Engineer: The target is a bacterial MerR family transcriptional regulator.

Target sequence: MQEKKSMQPLTIGRLAAAACVNFETVRYYERIGLMPPPARTEGGHRAYEAAHVRRLTFIRRARELGFSIGDIRALLALAEPSHASCAQAQEIAQAHLDDVRAKLADLAKLERILAGTVVRCSGDPAPSCPVLDMLDAGVKLG

Starting minibinder: KPYNEPFENDEEAFEDFKELLTHELQDDLNEEQRKHFAAMIKKDESNPKFRELLEKYRPMIEKTLQ

Backbone model:
């Protein structure tokens, strides 16, 4: 039984696993300042905390949604309590809100297509699968 | 499965990988592992193929970093 995880700082390997990010990407984000430098143990090893997991997870999710590193840097700055002026934060947030809304609309369209495909393929003994039909679209009738 | 950020510069990514092996992993690696990685680094000093080698040894590296 492992009893050290909640009372010990995380290694880089455990941070990476918890956020579902490759360890070399964690090191890269530290190099470019997207992740803050961690504390060091007495042995000189990186020591990460839950806040590092939350930040890295946010970065990963935003990257998967197509936000640039520059966009993410601006979004992370909004979350910091020490520097947010209301007007500056509002302008940054508005610009990203429009982008987020566009991405949500695109994902909603895809969700509807996939949901319809799943319903139409259920239980049919000889189904015409829309996904397979789309992959066969190269076979043209005219 | 885990997210991988495409590095903009292969040489910087390789230098960072070498630094990781030298300073973060060396004390946690057994003698066989140390010799293996040292030989690999010597051969591929700034070769883009280090990513293929990284993937080959990824399970071992990740286990060591836990």
């Amino acid at each position: 039984m492992q009893e050290k995880k909640s009372m010990q700082p995380l290694t880089i390997g455990r941070l990476a696993a918890a956020a579902c990010v490759n360890f070399e990407t964690v090191r890269y984000y530290e190099r470019i300042g997207l992740m803050p430098p961690p504390a060091r143990t007495e042995g000189g090893h990186r020591a990460y905390e839950a806040a590092h997991v939350r930040r890295l997870t946010f970065i990963r999710r935003a990257r998967e949604l197509g936000f640039s590193i520059g966009d993410i840097r601006a979004l992370l700055a909004l979350a910091e309590p020490s520097h947010a002026s209301c007007a500056q934060a509002q302008e940054i947030a508005q610009a990203h809100l429009d982008d987020v809304r566009a991405k949500l609309a695109d994902l909603a369209k895809l969700e509807r297509i996939l949901a319809g495909t799943v319903v139409r393929c259920s239980g049919d003994p000889a189904p015409s699968c829309p996904v397979l039909d789309m992959l066969d679209a190269g076979v043209k009738l005219g | 499965k885990p997210y991988n950020e495409p590095f903009e510069n292969d040489e910087e990514a390789f230098e960072d990988f070498k630094e990781l092996l030298t300073h973060e992993l060396q004390d946690d690696l057994n003698e066989e592992q140390r010799k293996h990685f040292a030989a690999m680094i010597k051969k591929d000093e700034s070769n883009p193929k280090f990513r293929e080698l990284l993937e080959k040894y990824r399970p071992m590296i990740e286990k060591t970093l836990q």

Analyst: Every structure and outcome here is a computed prediction, not a measurement.

Engineer: Does the binder substitution pair Glu24Leu/Glu62Gln make it stick better?

Analyst: No, predicted binding is far worse, with no reliable placement on the target. Binder Glu24 forms salt bridges with target Arg40 and Arg46, which leucine cannot do. That may explain the drop, though binder Glu62, against target Phe23, changes too.

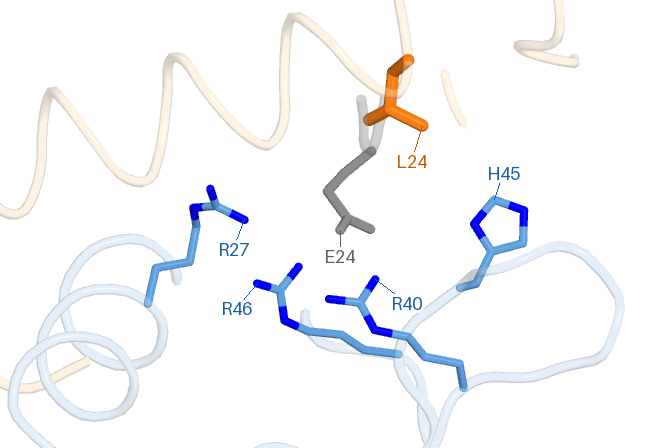
Glu24Leu near target Arg40 and Arg46, with the old side chain gray, the new one orange and target residues blue. In every panel, a dashed line is a polar contact in that particular model; a bond that most other predictions lack is treated as absent in the text.

Engineer: Should I expect Asp16Arg/Ile61Val to boost binding?

Analyst: No, expect a steep decline. Binder Asp16 pairs with target Arg27, so arginine probably brings repulsion, while valine shortens a side chain resting on target Phe23. The new contacts are uncertain.

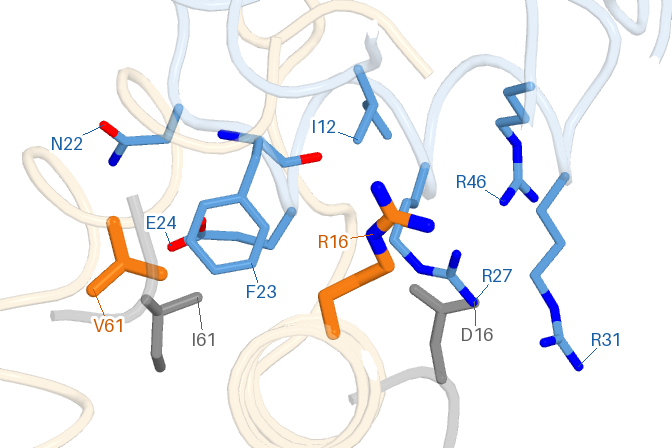
Asp16Arg/Ile61Val with target Phe23 and Arg27.

Engineer: Where does Asn4His/Glu62Val land relative to the parent sequence, the best design so far?

Analyst: Far below it in the predictions. Binder Asn4 hydrogen-bonds to target Asn22, and binder Glu62 lies against target Phe23. Either contact could be disturbed, but no dependable pose shows which.

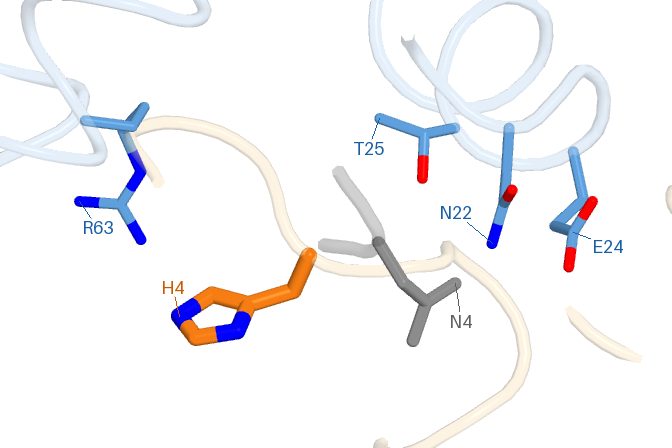
Asn4His beside target Asn22 and Thr25.

Engineer: Is Glu19Lys/Leu20Phe/Glu24Asp better, worse or the same?

Analyst: Worse, as modelled, and its placement is unclear. Binder Glu19 grazes target Arg27, binder Leu20 sits on target Phe23 and Arg27, and binder Glu24 pairs with target arginines. Lysine may be unwelcome near that positive patch, or phenylalanine too bulky.

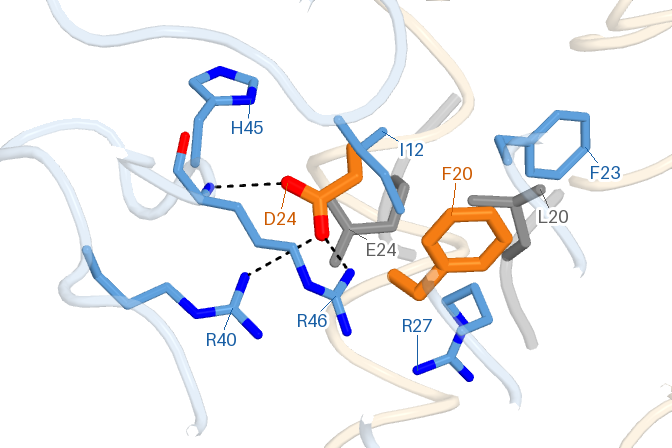
Leu20Phe/Glu24Asp with target Phe23, Arg27, Arg40 and Arg46.

Engineer: Does Glu5Phe/Glu24Pro/Leu65His improve binding?

Analyst: No, computed binding is much poorer, without a settled pose. Binder Glu5 bonds to target Tyr29 and Arg63, and binder Leu65 covers target Ile12 and Phe23. This step removes salt-bridging acids, makes a hydrophobic contact more polar and puts proline in the first helix; any could hurt.

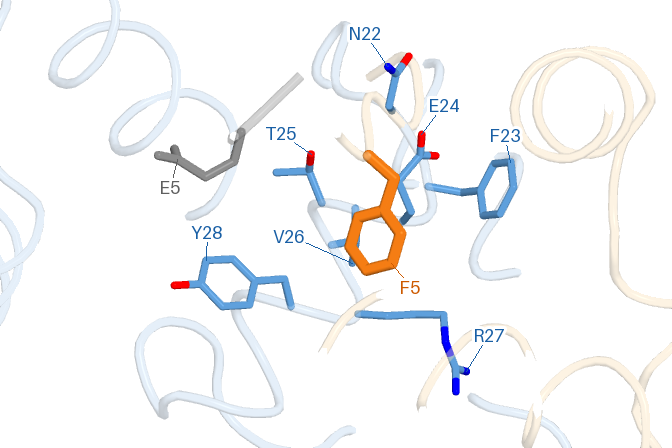
Glu5Phe near target Thr25 and Tyr28.

Engineer: Should I expect a boost from Glu24Asp/Phe37Leu?

Analyst: Yes, a boost is predicted, and this becomes the parent sequence. The local contacts hardly explain it: binder Asp24 gives up glutamate's salt bridges and just brushes target His45, while binder Leu37, in the second helix, grazes target Phe23 where phenylalanine has no steady contact.

The interface seems to resettle. Binder Phe7 gains target Arg31, and binder Glu19 pairs with target Arg40. The third helix loses contacts, including binder Arg58's salt bridge to target Glu24 and binder Glu55's like-charge approach to that same acid.

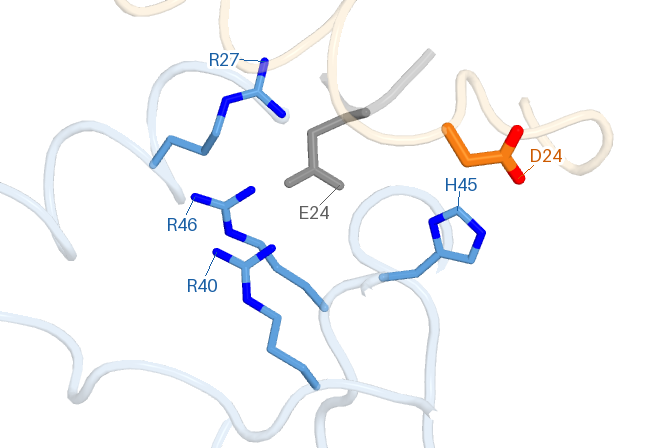
Glu24Asp with target Arg40, His45 and Arg46.

Engineer: Where does Phe7Tyr/Asp16Ser land?

Analyst: Below the parent sequence in predicted binding. Binder Tyr7 adds a hydrogen bond to the backbone of target Glu24 but leaves target Arg31. Serine forfeits the salt bridge to target Arg27, and binder Leu20 also loses that arginine. These losses plausibly outweigh the new bond.

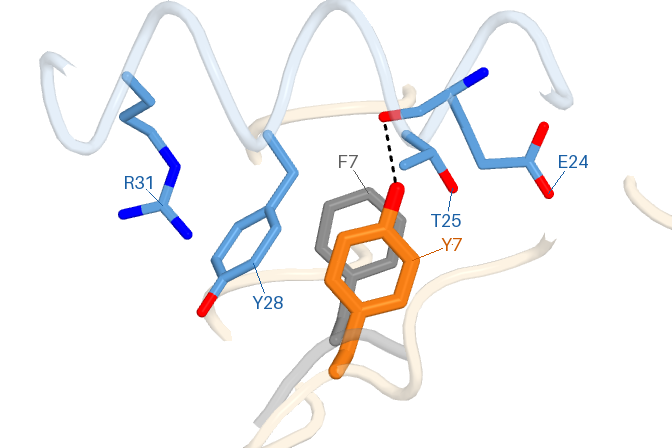
Phe7Tyr among target Glu24, Tyr28 and Arg31.

Engineer: Is Glu5Ile/Gln26Phe better, worse or the same?

Analyst: Far worse by prediction, with no trustworthy pose. Isoleucine cannot reproduce binder Glu5's bonds to target Tyr29 and Arg63, again suggesting that this loop position needs its acid. Phenylalanine may also fit poorly where binder Gln26 meets target Thr11.

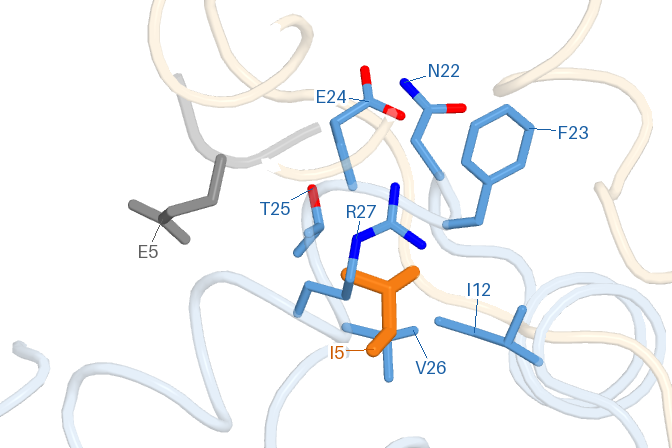
Glu5Ile near target Glu24 and Thr25.

Engineer: Does Gln26Pro/Arg58Lys make the binder stick better?

Analyst: No, modelled binding falls sharply, leaving the new contacts unknown. Binder Arg58 has no steady partner in the parent sequence, so suspicion falls on proline restricting the loop beside target Thr11, though an effect on the third helix remains possible.

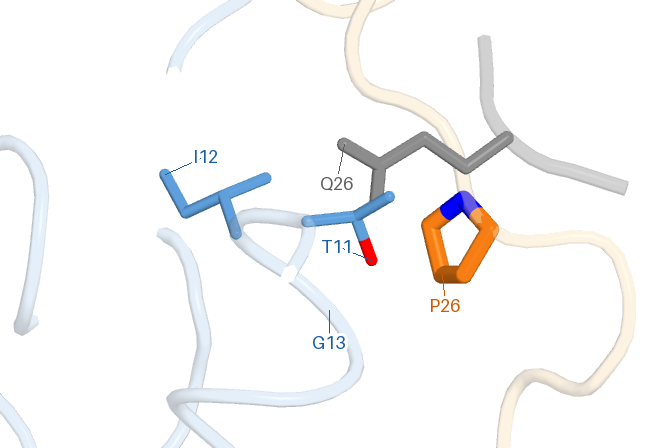
Gln26Pro beside target Thr11, Ile12 and Gly13.

Engineer: Is Tyr3Asp/Leu20Phe/His36Thr likely to boost binding?

Analyst: No, expect a large decline. Binder Tyr3 nestles among target Val21, Arg60, Arg63 and Glu64, and binder His36 hydrogen-bonds to target Glu24. Losing both rings probably costs packing, while enlarging binder Leu20 may crowd target Phe23. No clear pose emerges to distinguish these effects.

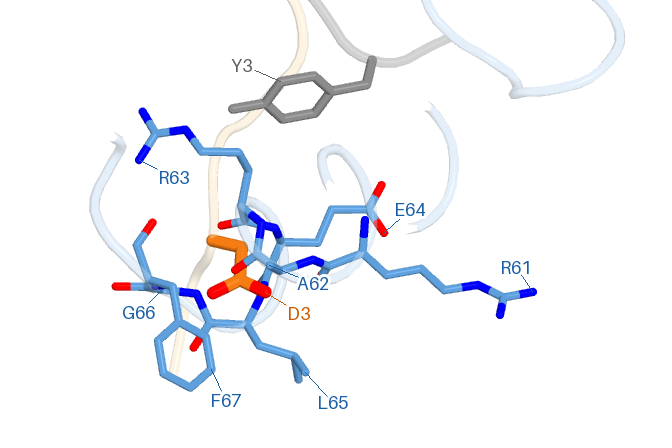
Tyr3Asp near target Arg63 and Glu64.

Engineer: Where does Phe7Tyr/Glu19Gln/Met40Lys land?

Analyst: Above the parent sequence, as computed, so all three carry forward. Binder Tyr7 trades target Arg31 for a bond to the target's Glu24 backbone. Binder Gln19 stays on target Arg27 without glutamate's salt bridges, and binder Lys40 only skims target Glu24, giving up methionine's contact with target Phe23.

Gains elsewhere may compensate: binder Asp16, Leu20 and Leu25 now meet target Arg31, Glu24 and Phe23, respectively. Phe7Tyr appears in both a gain and a loss, so its companions evidently matter.

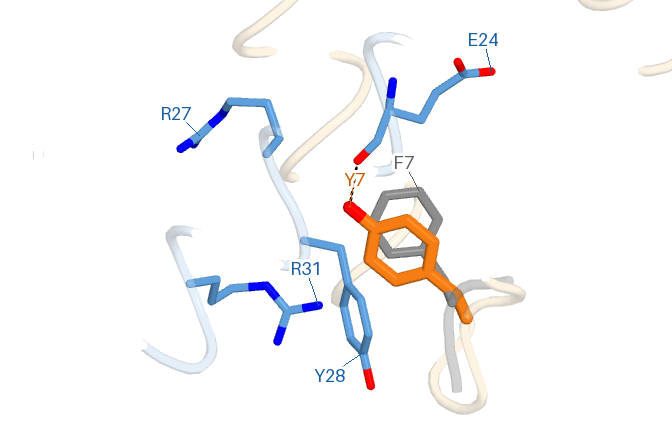
Phe7Tyr with target Glu24, Arg27, Tyr28 and Arg31.

Engineer: Is Pro2Glu/Gln26Leu/Asn30Trp better, worse or the same?

Analyst: Much worse in the predictions, with an unresolved pose. Binder Pro2 rests on target Val21 and Asn22, binder Gln26 hydrogen-bonds to target His45, and binder Asn30 just reaches target Ala17. Leucine's side chain cannot hydrogen-bond, one possible cause alongside the lost proline and bulky tryptophan.

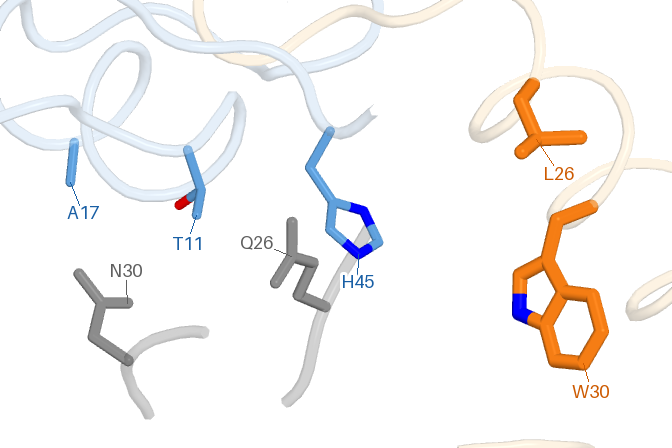
Gln26Leu/Asn30Trp with target Thr11, Ala17 and His45.

Engineer: Does Asp24Leu/Asp28Glu strengthen binding?

Analyst: No, it is predicted to weaken greatly, and the binder cannot be placed reliably. Binder Asp24 now pairs with target Arg27 and Arg46, and leucine erases that charge. Binder Asp28 bonds to target Thr11 and Arg14; glutamate keeps the charge but may overreach.

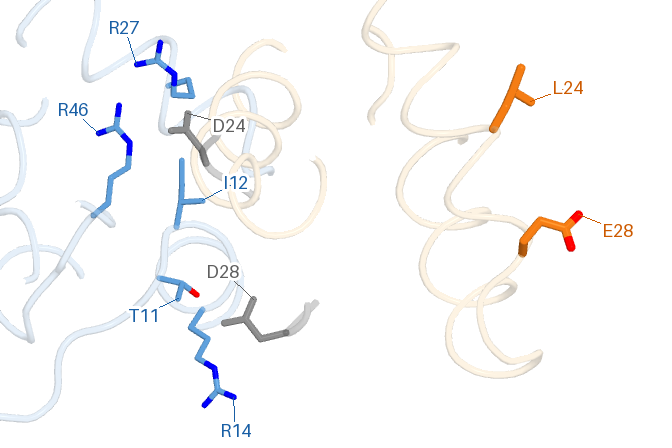
Asp24Leu/Asp28Glu with target Thr11, Arg14, Arg27 and Arg46.

Engineer: Should I expect Tyr7Gln/Lys40Met to boost binding?

Analyst: Yes, a gain is predicted, and both join the parent sequence. Binder Gln7 stays against target Tyr28 and hydrogen-bonds to target Arg31 instead of the target's Glu24 backbone. Restored binder Met40 lies against target Glu24, which lysine scarcely reaches. Either could help, although binder Asn4 loses its bond to target Asn22.

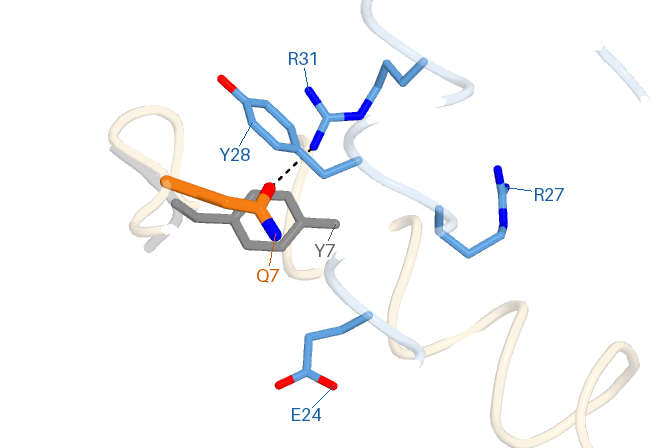
Tyr7Gln among target Glu24, Tyr28 and Arg31.

Engineer: Where does Tyr3Asp/Asn4Phe land relative to the parent sequence?

Analyst: Below it, as modelled. Binder Tyr3's packing and its backbone bonds to target Cys20 and Asn22 vanish, as does binder Asn4's light contact, and neither replacement finds a steady partner. Binder Pro2 and Glu5 lose contacts too, suggesting that the N-terminal loop peels away.

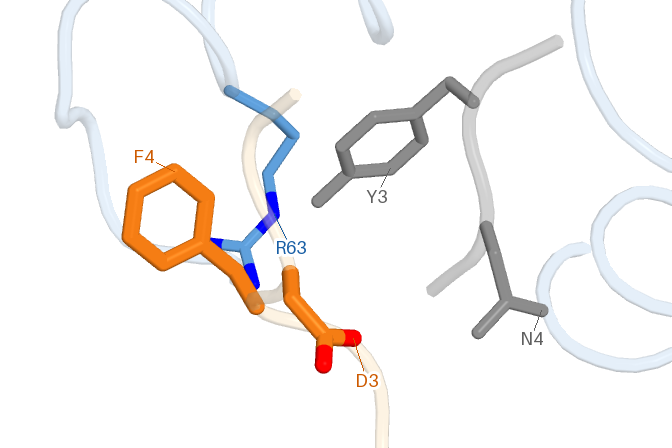
Tyr3Asp/Asn4Phe with target Arg63.

Engineer: Is Glu12Lys/His36Met better, worse or the same?

Analyst: Far worse in computed binding, with no convincing pose. Binder Glu12 pairs with target Arg31, which lysine would likely repel. Methionine also lacks the ring nitrogens that let binder His36 hydrogen-bond to target Asn22 and Glu24.

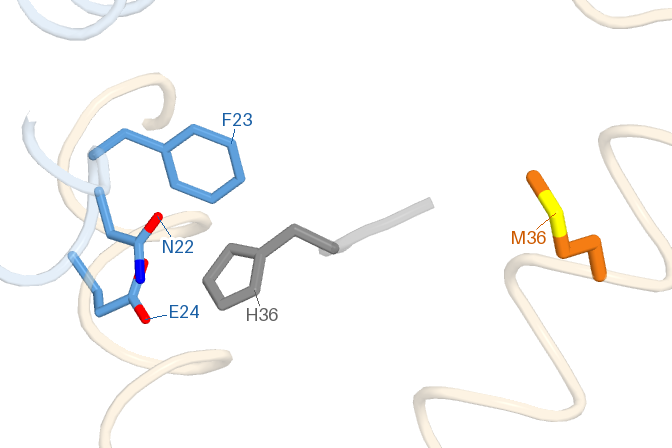
His36Met beside target Asn22, Phe23 and Glu24.

Engineer: Does Pro2Val/Gln26Val help the binder stick?

Analyst: No, predicted binding drops a long way, and the new arrangement is uncertain. Proline may brace the binder's tip against target Val21 and Asn22, while valine lacks the reach and amide of binder Gln26, which contacts target Thr11 and His45.

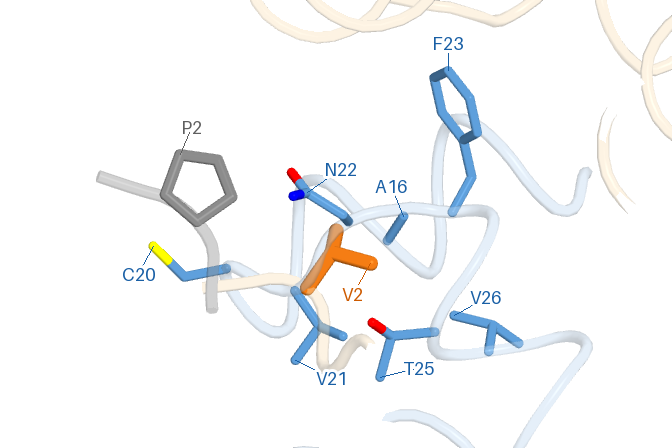
Pro2Val near target Val21 and Asn22.

Engineer: Should I expect a boost from Pro2Ala/Asp24Asn/Asp28Ile?

Analyst: No, expect a severe decline. Alanine trims the binder's contact surface at target Val21, and the other substitutions neutralize acids facing target Arg27, Arg46 and Arg14. Lost attraction is a reasonable inference, though there is no firm pose to confirm it.

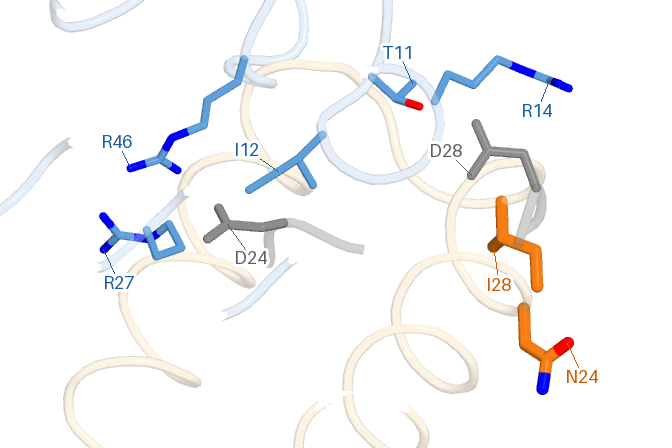
Asp24Asn/Asp28Ile with target Arg14, Arg27 and Arg46.

Engineer: Which design ranks highest overall?

Analyst: The one carrying Phe7Gln/Glu19Gln/Glu24Asp/Phe37Leu relative to the start. Its predicted binding is far better, and its interface is confidently modelled.

Final sequence: KPYNEPQENDEEAFEDFKQLLTHDLQDDLNEEQRKHLAAMIKKDESNPKFRELLEKYRPMIEKTLQ

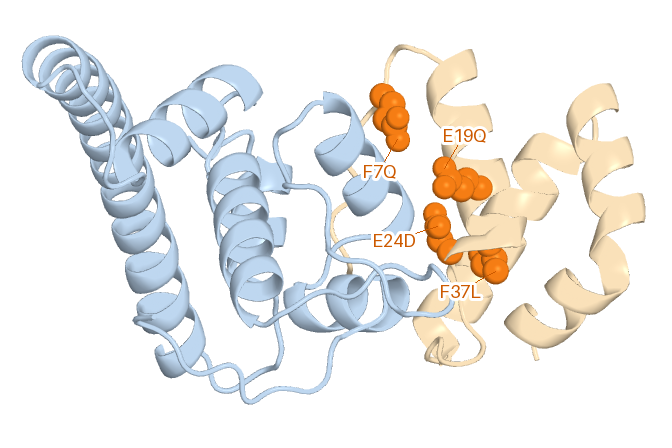
The final complex, with the target pale blue, the binder pale orange and side chains differing from the start as orange spheres.

Engineer: What does this target want from a binder?

Analyst: The predictions favor acids facing its arginines: binder Glu5 at target Arg63, binder Glu12 and Asp16 at target Arg31, binder Asp16 and Asp24 around target Arg27 and Arg46, and binder Asp28 at target Arg14. Neutral glutamine is accepted at binder position 19.

They also favor binder leucines 20, 25, 29 and 37 around target Phe23, with the rings of binder Pro2 and Tyr3 against target Val21. Polar binder Gln7, Gln26 and His36 supply hydrogen bonds to target Arg31, His45 and Glu24, respectively.

They disfavor neutralizing or reversing those paired acids, replacing binder Tyr3 with aspartate, and making binder positions 26 or 36 nonpolar. Because every step combines substitutions, each single-position preference remains an inference.